A binder for this site on the adenine-specific methyltransferase of Fimbriiglobus ruber faces two kinds of chemistry. The target's helices present alanines and larger hydrophobic side chains, while the adjoining loops carry histidines, charged groups and backbone atoms that are costly to bury without a partner. Nothing here has been assayed: all structures and effects on binding are model predictions.

Target sequence: MGEPAYHQFLTSALGAAVTHLRPGGAFYVWHADLHGLTVRAACGDAGLTVRQCLVWVKPGLVLGRQDYHWRHEPCLYGWADGAAHTWLGDRSQTTVLEFGKPAKNADHPTMKPVDLFAYLIATRAPRVGPSLTRSAGPGPL

Starting design, an 81-residue helical minibinder: MEEFKLSEEDRKELEEFIEEFREELKKLLKEGKLDLLKEFMEDFYPRLKRRASSEEMELEYLMQLQNASFSVFFEFEEENR

Structure prediction before any mutation:
């Protein structure tokens, strides 16, 4: 499957995902470095405004055929139009994210480290704060 | 800054859902049915979102599903080079 097919895949996947973003809701689009141009184009086609590129620095090397071993994954960050976004980080956050322990066992090969996502979520959702989706939903609380 | 954590039960349910998603997406890609991809994603996103009981869970779930979709595509590309 070539780059045009990858662009079609991304446009479809992001197009579906965007209908589930609340106004002002944050999005994080992870991708392989070599596909960055195509992913940014697909974000634009889906109506997503990319604000920053975050870089997850992995705890260990990813072996491959490249001259430099891969050790990062980029993530495109922004928020949906239509409302103010929520930012709960302080002034110390940067675009370089160093998370995860060196893996000795493959605990969850289909998921990124839990502490990485927990960090990102903490910058967006308060423990007791307003929500655009009415936080008083039918949950067990 | 405090960390958000899924319960072990919620994490296990998410892992099982993500694995179902990955397997179905792999089938769709191998069959060359890219024209059905948007409808496929529109089926899975609401199912996952309905499992979330908080904004924190919604964000975690959407990020994991998005990551899984790109991971499946990348694996498919590697297998078909």
């Amino acid at each position: 499957m070539g780059e045009p097919a990858y662009h079609q895949f991304l446009t479809s996947a992001l197009g579906a995902a965007v209908t589930h973003l609340r106004p002002g809701g944050a999005f994080y689009v992870w991708h392989a470095d070599l596909h960055g141009l195509t992913v940014r184009a697909a974000c634009g086609d889906a109506g997503l405004t990319v604000r920053q590129c975050l870089v997850w620095v992995k705890p260990g090397l990813v072996l491959g055929r490249q001259d430099y071993h891969w050790r990062h994954e980029p993530c495109l960050y922004g928020w949906a139009d239509g409302a103010a976004h929520t930012w709960l980080g302080d002034r110390s956050q940067t675009t370089v994210l160093e998370f995860g322990k060196p893996a000795k066992n493959a605990d969850h090969p289909t998921m990124k480290p839990v502490d990485l996502f927990a960090y990102l979520i903490a910058t967006r959702a308060p423990r007791v704060g307003p929500s655009l989706t009415r936080s008083a939903g039918p949950g067990p609380l | 800054m405090e960390e958000f954590k899924l319960s072990e039960e919620d994490r296990k349910e998410l892992e099982e859902f993500i694995e179902e998603f990955r397997e179905e997406l792999k089938k769709l890609l191998k069959e060359g049915k890219l024209d059905l991809l948007k409808e496929f994603m529109e089926d899975f996103y609401p199912r996952l979102k309905r499992r979330a009981s908080s904004e924190e869970m919604e964000l975690e779930y959407l990020m994991q599903l998005q990551n899984a979709s790109f991971s499946v595509f990348f694996e498919f590309e590697e297998e078909n080079r």

The starting design, which has no reliably modelled position on the target, is the first incumbent, meaning the best design so far. Each candidate is made from the incumbent and compared with it. Residues belong to the binder unless marked as the target's.

## Candidate 1: M41L

Following M41L, the target is predicted to be bound about as well as by the incumbent. The branched leucine in helix 2 rests against target A13, but this exchange of hydrophobic side chains brings no evident advantage and is not kept.

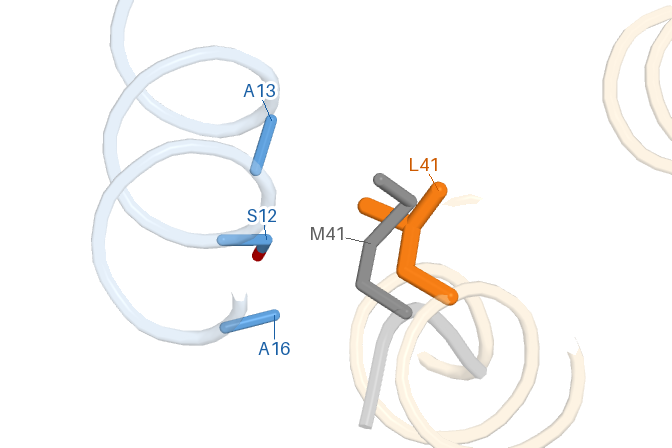
M41L beside target S12, A13 and A16, with the old side chain gray, the new one orange and target residues blue. Only one of the repeated predictions is pictured each time, with dashes for its possible hydrogen bonds; a bond that most other predictions lack is treated as absent in the text.

## Candidate 2: E15L

Carrying E15L, the binder is expected to bind much as before. Helix 1 loses a negative charge and the leucine meets target loop residues D107 and H108, yet the incumbent stands.

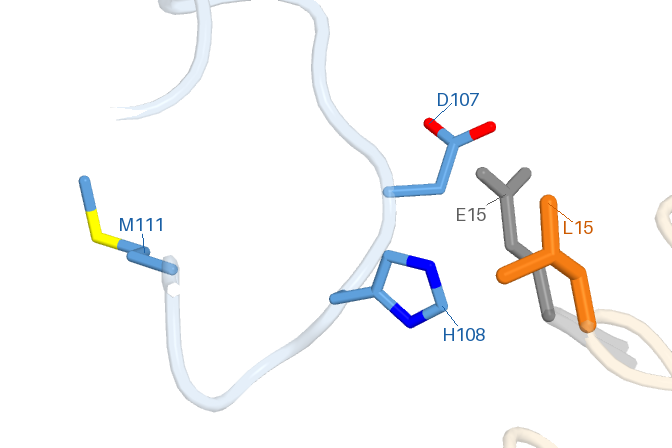
E15L with target D107, H108 and M111.

## Candidate 3: L34I/L62A

The L34I/L62A variant's computed binding is on par with the incumbent's. I34 in helix 2 touches target F9, while A62 in helix 3 finds no lasting partner on the target. Neither change is retained.

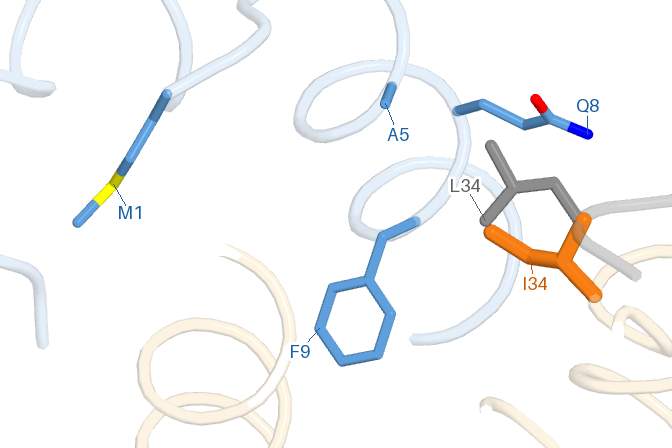
L34I near target A5, Q8 and F9.

## Candidate 4: F70L

For F70L, predicted binding stays about the same. Leucine replaces an aromatic ring in helix 3, but its placement is too uncertain to interpret. F70 stays.

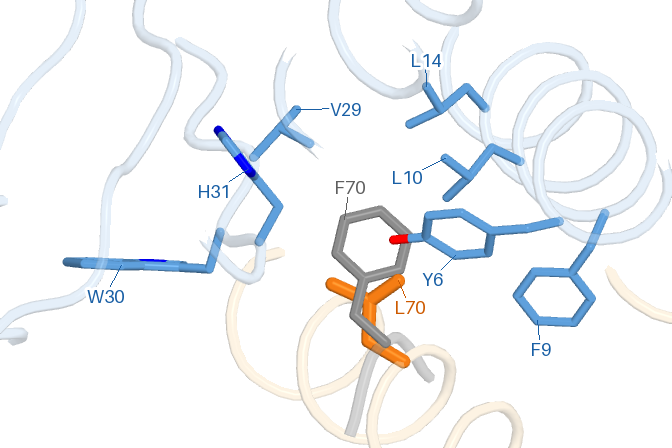
F70L among target F9, L10, V29 and H31.

## Candidate 5: R11Y

When R11Y is applied, modelled binding is essentially unchanged. The tyrosine in helix 1 lies against target H108 and V114. Trading a positive charge for this aromatic contact yields no clear gain, so R11 remains.

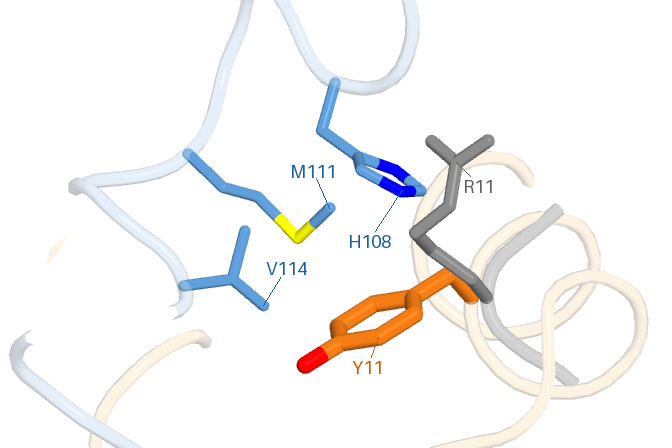
R11Y beside target H108, M111 and V114.

## Candidate 6: E15Y

Following E15Y, the model has the target bound about as well as before. An aromatic ring does no more here than leucine, and no dependable binding arrangement emerges. The change is set aside.

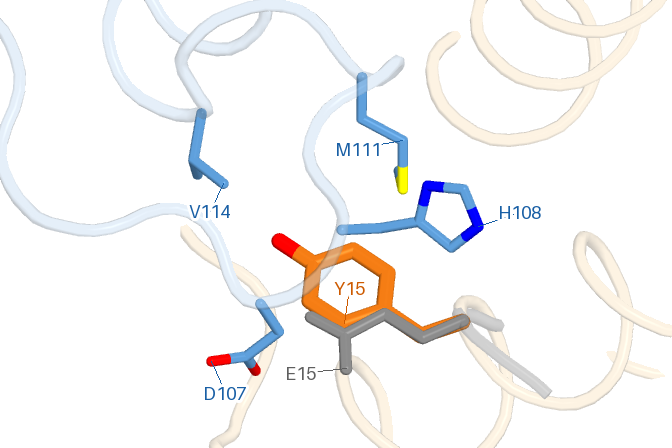
E15Y near target D107, H108, M111 and V114.

## Candidate 7: E15K/E56D

With E15K/E56D, the binder is predicted to bind as readily as the incumbent. The pair reverses a charge in helix 1 and shortens an acidic side chain in helix 3. The docking remains unresolved, and neither is kept.

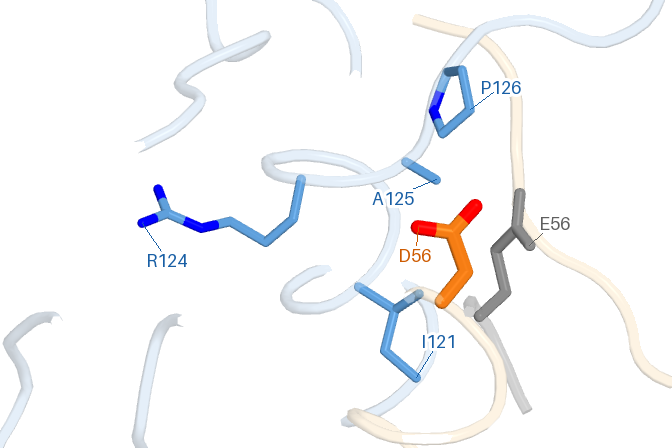
E56D with target I121, R124, A125 and P126.

## Candidate 8: F76Y

The F76Y variant's expected binding roughly matches the incumbent's. Adding a hydroxyl near the end of helix 3 leaves the binder's position uncertain, and the starting design continues.

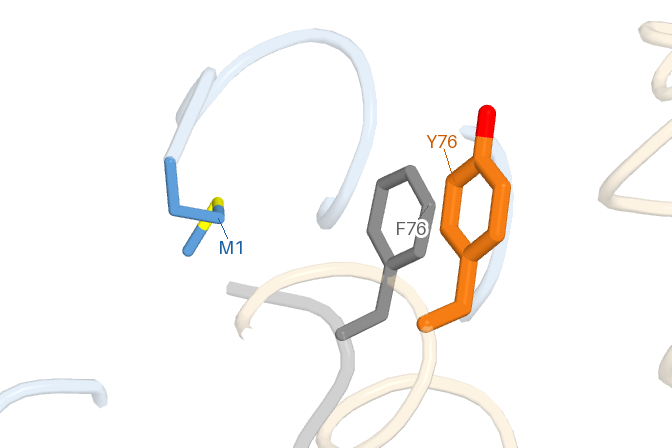
F76Y near target M1.

## Candidate 9: F73I

For F73I, predicted binding deteriorates, and the change is dropped. This helix 3 position may need the broad surface of a ring, though neither design is placed securely enough for contacts to confirm that.

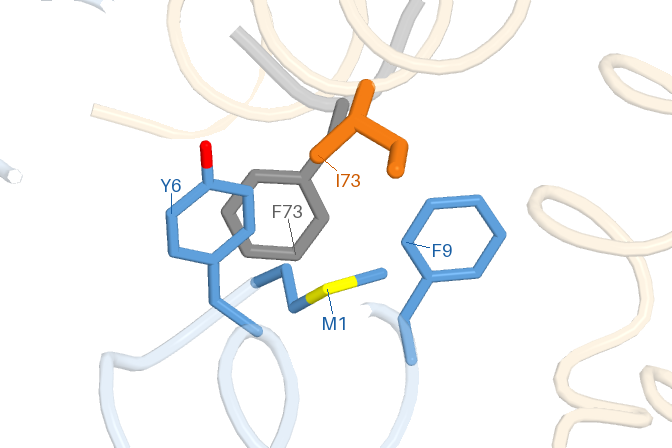
F73I beside target M1, Y6 and F9.

## Candidate 10: N67S

When N67S is applied, modelled binding strengthens, and this candidate becomes the incumbent. The binder now has a defined position, with S67 in helix 3 hydrogen bonding to target K112 and sitting against target F117. Serine plausibly fits this mixed surface because it offers a polar group in less space than asparagine needs.

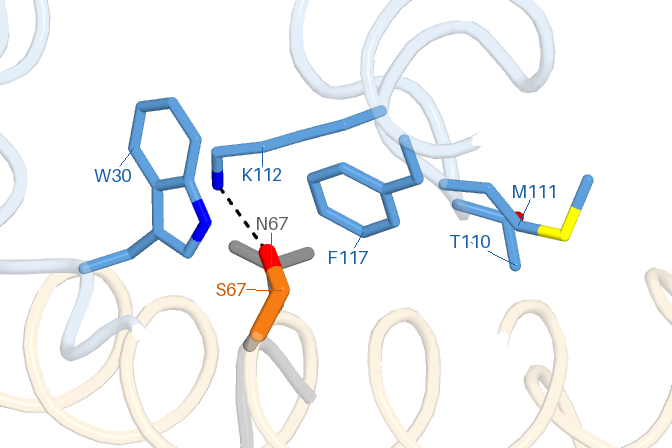
N67S among target W30, M111, K112 and F117.

## Candidate 11: Q66L/F73Y

Following Q66L/F73Y, the target is predicted to be bound better than by the N67S incumbent, and both changes carry forward. In helix 3, Q66 only grazes target Y28, whereas L66 settles against target A13 and L14, a natural setting for a nonpolar side chain. Y73 gives up contact with target M1 but keeps its ring against target Y6 and F9, and adds a hydrogen bond to the backbone of target Y6.

Elsewhere, M41 gains target A16, F74 gains target Y6, and Y45 exchanges packing against target A17 for a hydrogen bond to its backbone. I18 leaves target T110, and L34 leaves target A5. The benefit cannot be assigned to either change alone.

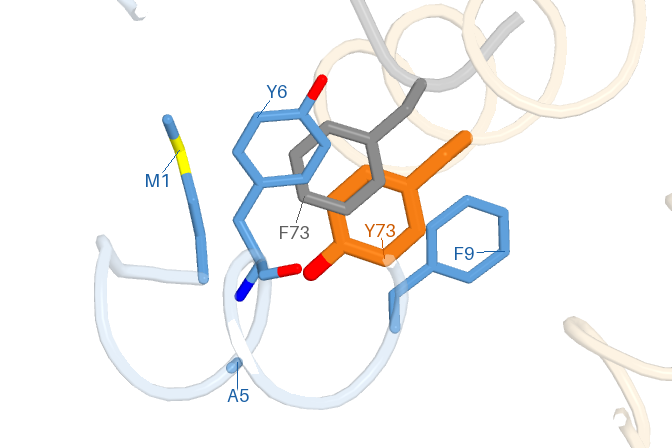
F73Y with target M1, A5, Y6 and F9.

## Candidate 12: E2M/S71T

Carrying E2M/S71T, the binder is expected to bind as before, so the incumbent holds. Loop residue 2 moves from target R127 to target Y119 and A122, while the binder's M1 loses that same alanine. In helix 3, T71 meets target T110 more fully than serine does. The gains and losses may simply cancel.

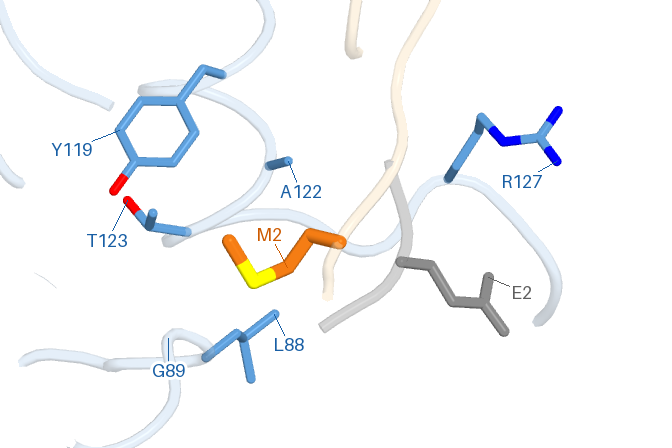
E2M near target Y119, A122 and R127.

## Candidate 13: E75Y

The E75Y variant's computed binding is far weaker than the incumbent's, and it is discarded. E75 in helix 3 only brushes target T110; tyrosine makes no persistent target contact, and L66 loses target L14. These small differences do not explain so large a drop.

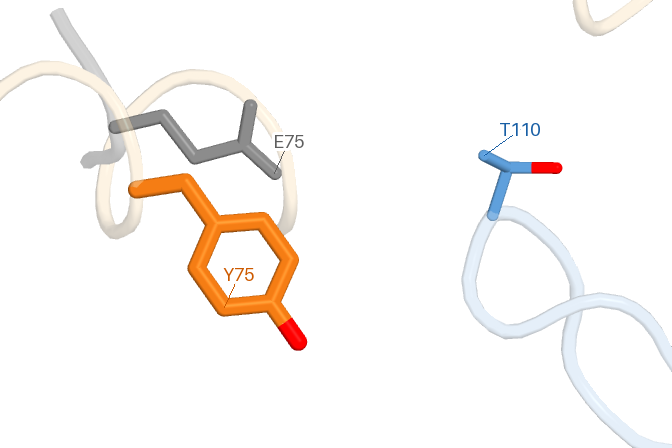
E75Y beside target T110.

## Candidate 14: E55D

For E55D, predicted binding declines, so E55 stays. The shorter acid in helix 3 makes fuller contact with target R134, and L29 gains target F9. However, E60 loses target I121 and L66 loses target L14, which suggests that a local gain comes at the expense of packing farther along the helix.

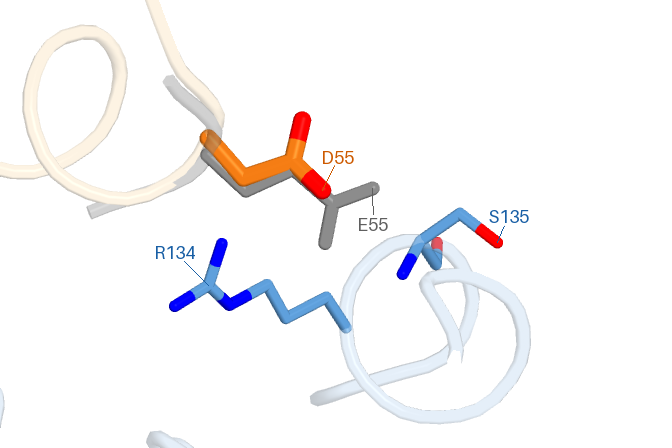
E55D with target R134 and S135.

## Candidate 15: S69D

When S69D is applied, modelled binding weakens sharply, and the change is rejected. S69 in helix 3 sits just within reach of target F9 and A13; with aspartate, the binder no longer has a reliable placement. A larger, charged group probably cannot shed its water cheaply beside these nonpolar residues.

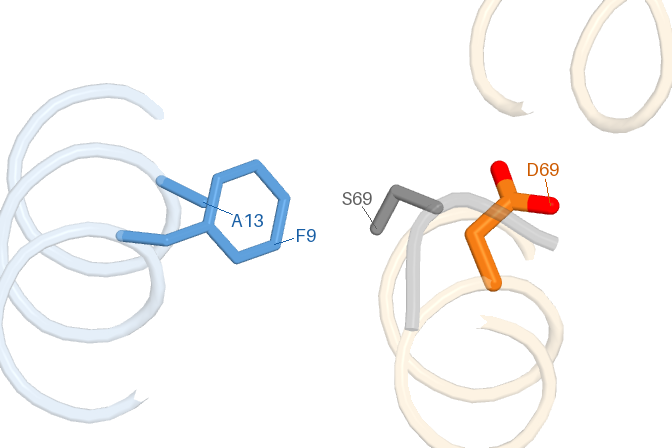
S69D near target F9 and A13.

## Candidate 16: L37F/E75M

Following L37F/E75M, the target is predicted to be bound far less well, and neither change is kept. F37 in helix 2 adds target A13 to leucine's contacts with target F9 and S12, and E56 reaches target R127. M75 has no stable target partner, E42 and Y45 lose target A16, and Y45 loses its hydrogen bond to the backbone of target A17.

The larger ring may displace helix 2. Since E75Y alone is also very costly, though, losing the glutamate could equally be responsible.

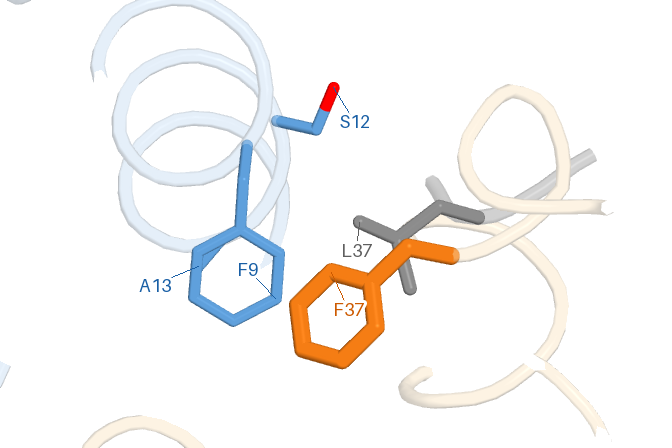
L37F beside target F9, S12 and A13.

## Candidate 17: F74E

With F74E, the binder is expected to bind more readily, making this the new incumbent. The helix 3 phenylalanine lies against target Y6 and H35, whereas glutamate only skims these and target A32. K38 gains target G15 and L59 gains target G139, although L66 loses target L14. A polar side chain may better suit the tyrosine hydroxyl and histidine here, but such light contacts leave the cause uncertain.

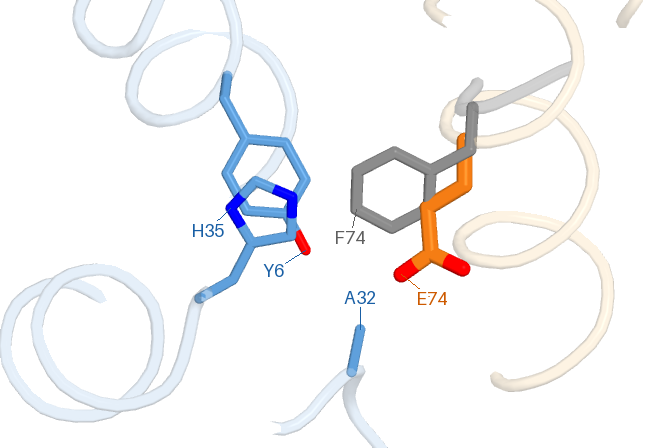
F74E with target Y6, A32 and H35.

## Candidate 18: F70I

The F70I variant's computed binding is stronger than the incumbent's, and it is adopted. F70 contacts target F9, L10 and V29; I70 keeps target L10 and meets target H31. L66 regains target L14, E74 closes against target Y6, and R22 hydrogen bonds to the backbone of target T110. Contacts of K38, E42 and E56 with target G15, A16 and I121, respectively, disappear.

The smaller side chain may let helix 3 seat more closely. F70L is neutral in the starting design, so the benefit could depend on isoleucine's shape or on the intervening changes.

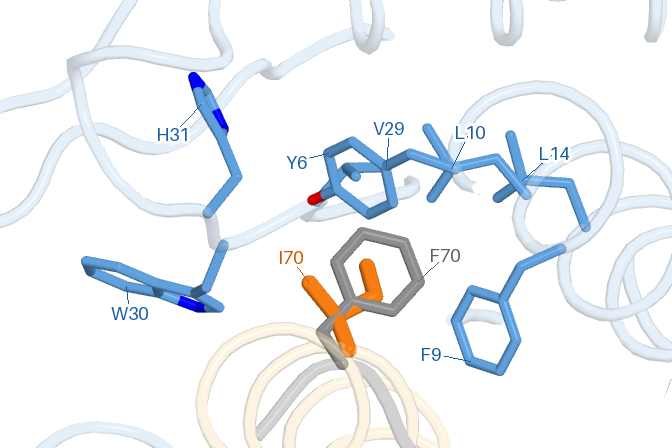
F70I among target F9, L10, L14, V29 and H31.

## The resulting design

The best design overall carries Q66L/N67S/F70I/F73Y/F74E: MEEFKLSEEDRKELEEFIEEFREELKKLLKEGKLDLLKEFMEDFYPRLKRRASSEEMELEYLMQLLSASISVYEEFEEENR

It is predicted to bind far better than the start, with a confidently modelled interface. Every retained change lies in helix 3.

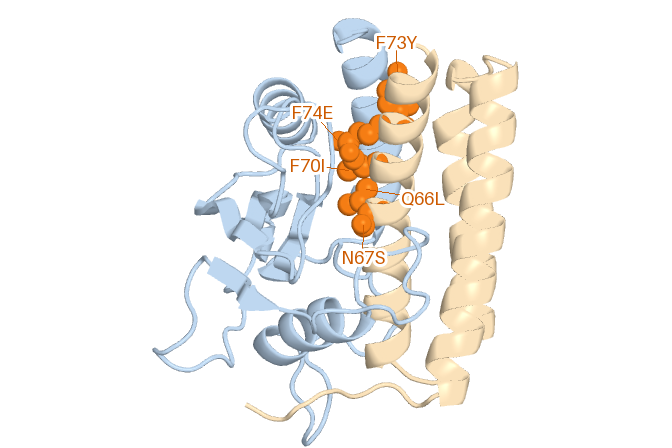
The final complex, with the target pale blue, the binder pale orange and the Q66L/N67S/F70I/F73Y/F74E side chains as orange spheres.

## What this target wants

The predictions favor a helix 3 that combines aliphatic packing with well-placed hydrogen bonds. L59 and M63 cover the hydrophobic patch around target I121, L66 meets target L14 and A17, and I70 meets target L10. Position 67 suits a small polar residue that reaches target K112. Position 73 appears to want an aromatic ring, although tyrosine is tested only alongside Q66L. Position 74 favors glutamate over phenylalanine; in the final model it hydrogen bonds to target Y6 and the backbone of target A32.

Around this core, hydrophobic L34, L37, M41 and Y45 in helix 2 follow the target helix from F9 to H20. Helix 1 covers target T110 and M111, and its R11 forms a salt bridge with target D115.

The predictions argue against isoleucine at 73, a shorter acid at 55 and, most strongly, aspartate at 69 or tyrosine at 75. L37F/E75M is likewise best avoided. They favor keeping S69 and E75, even though neither makes much direct contact with the target.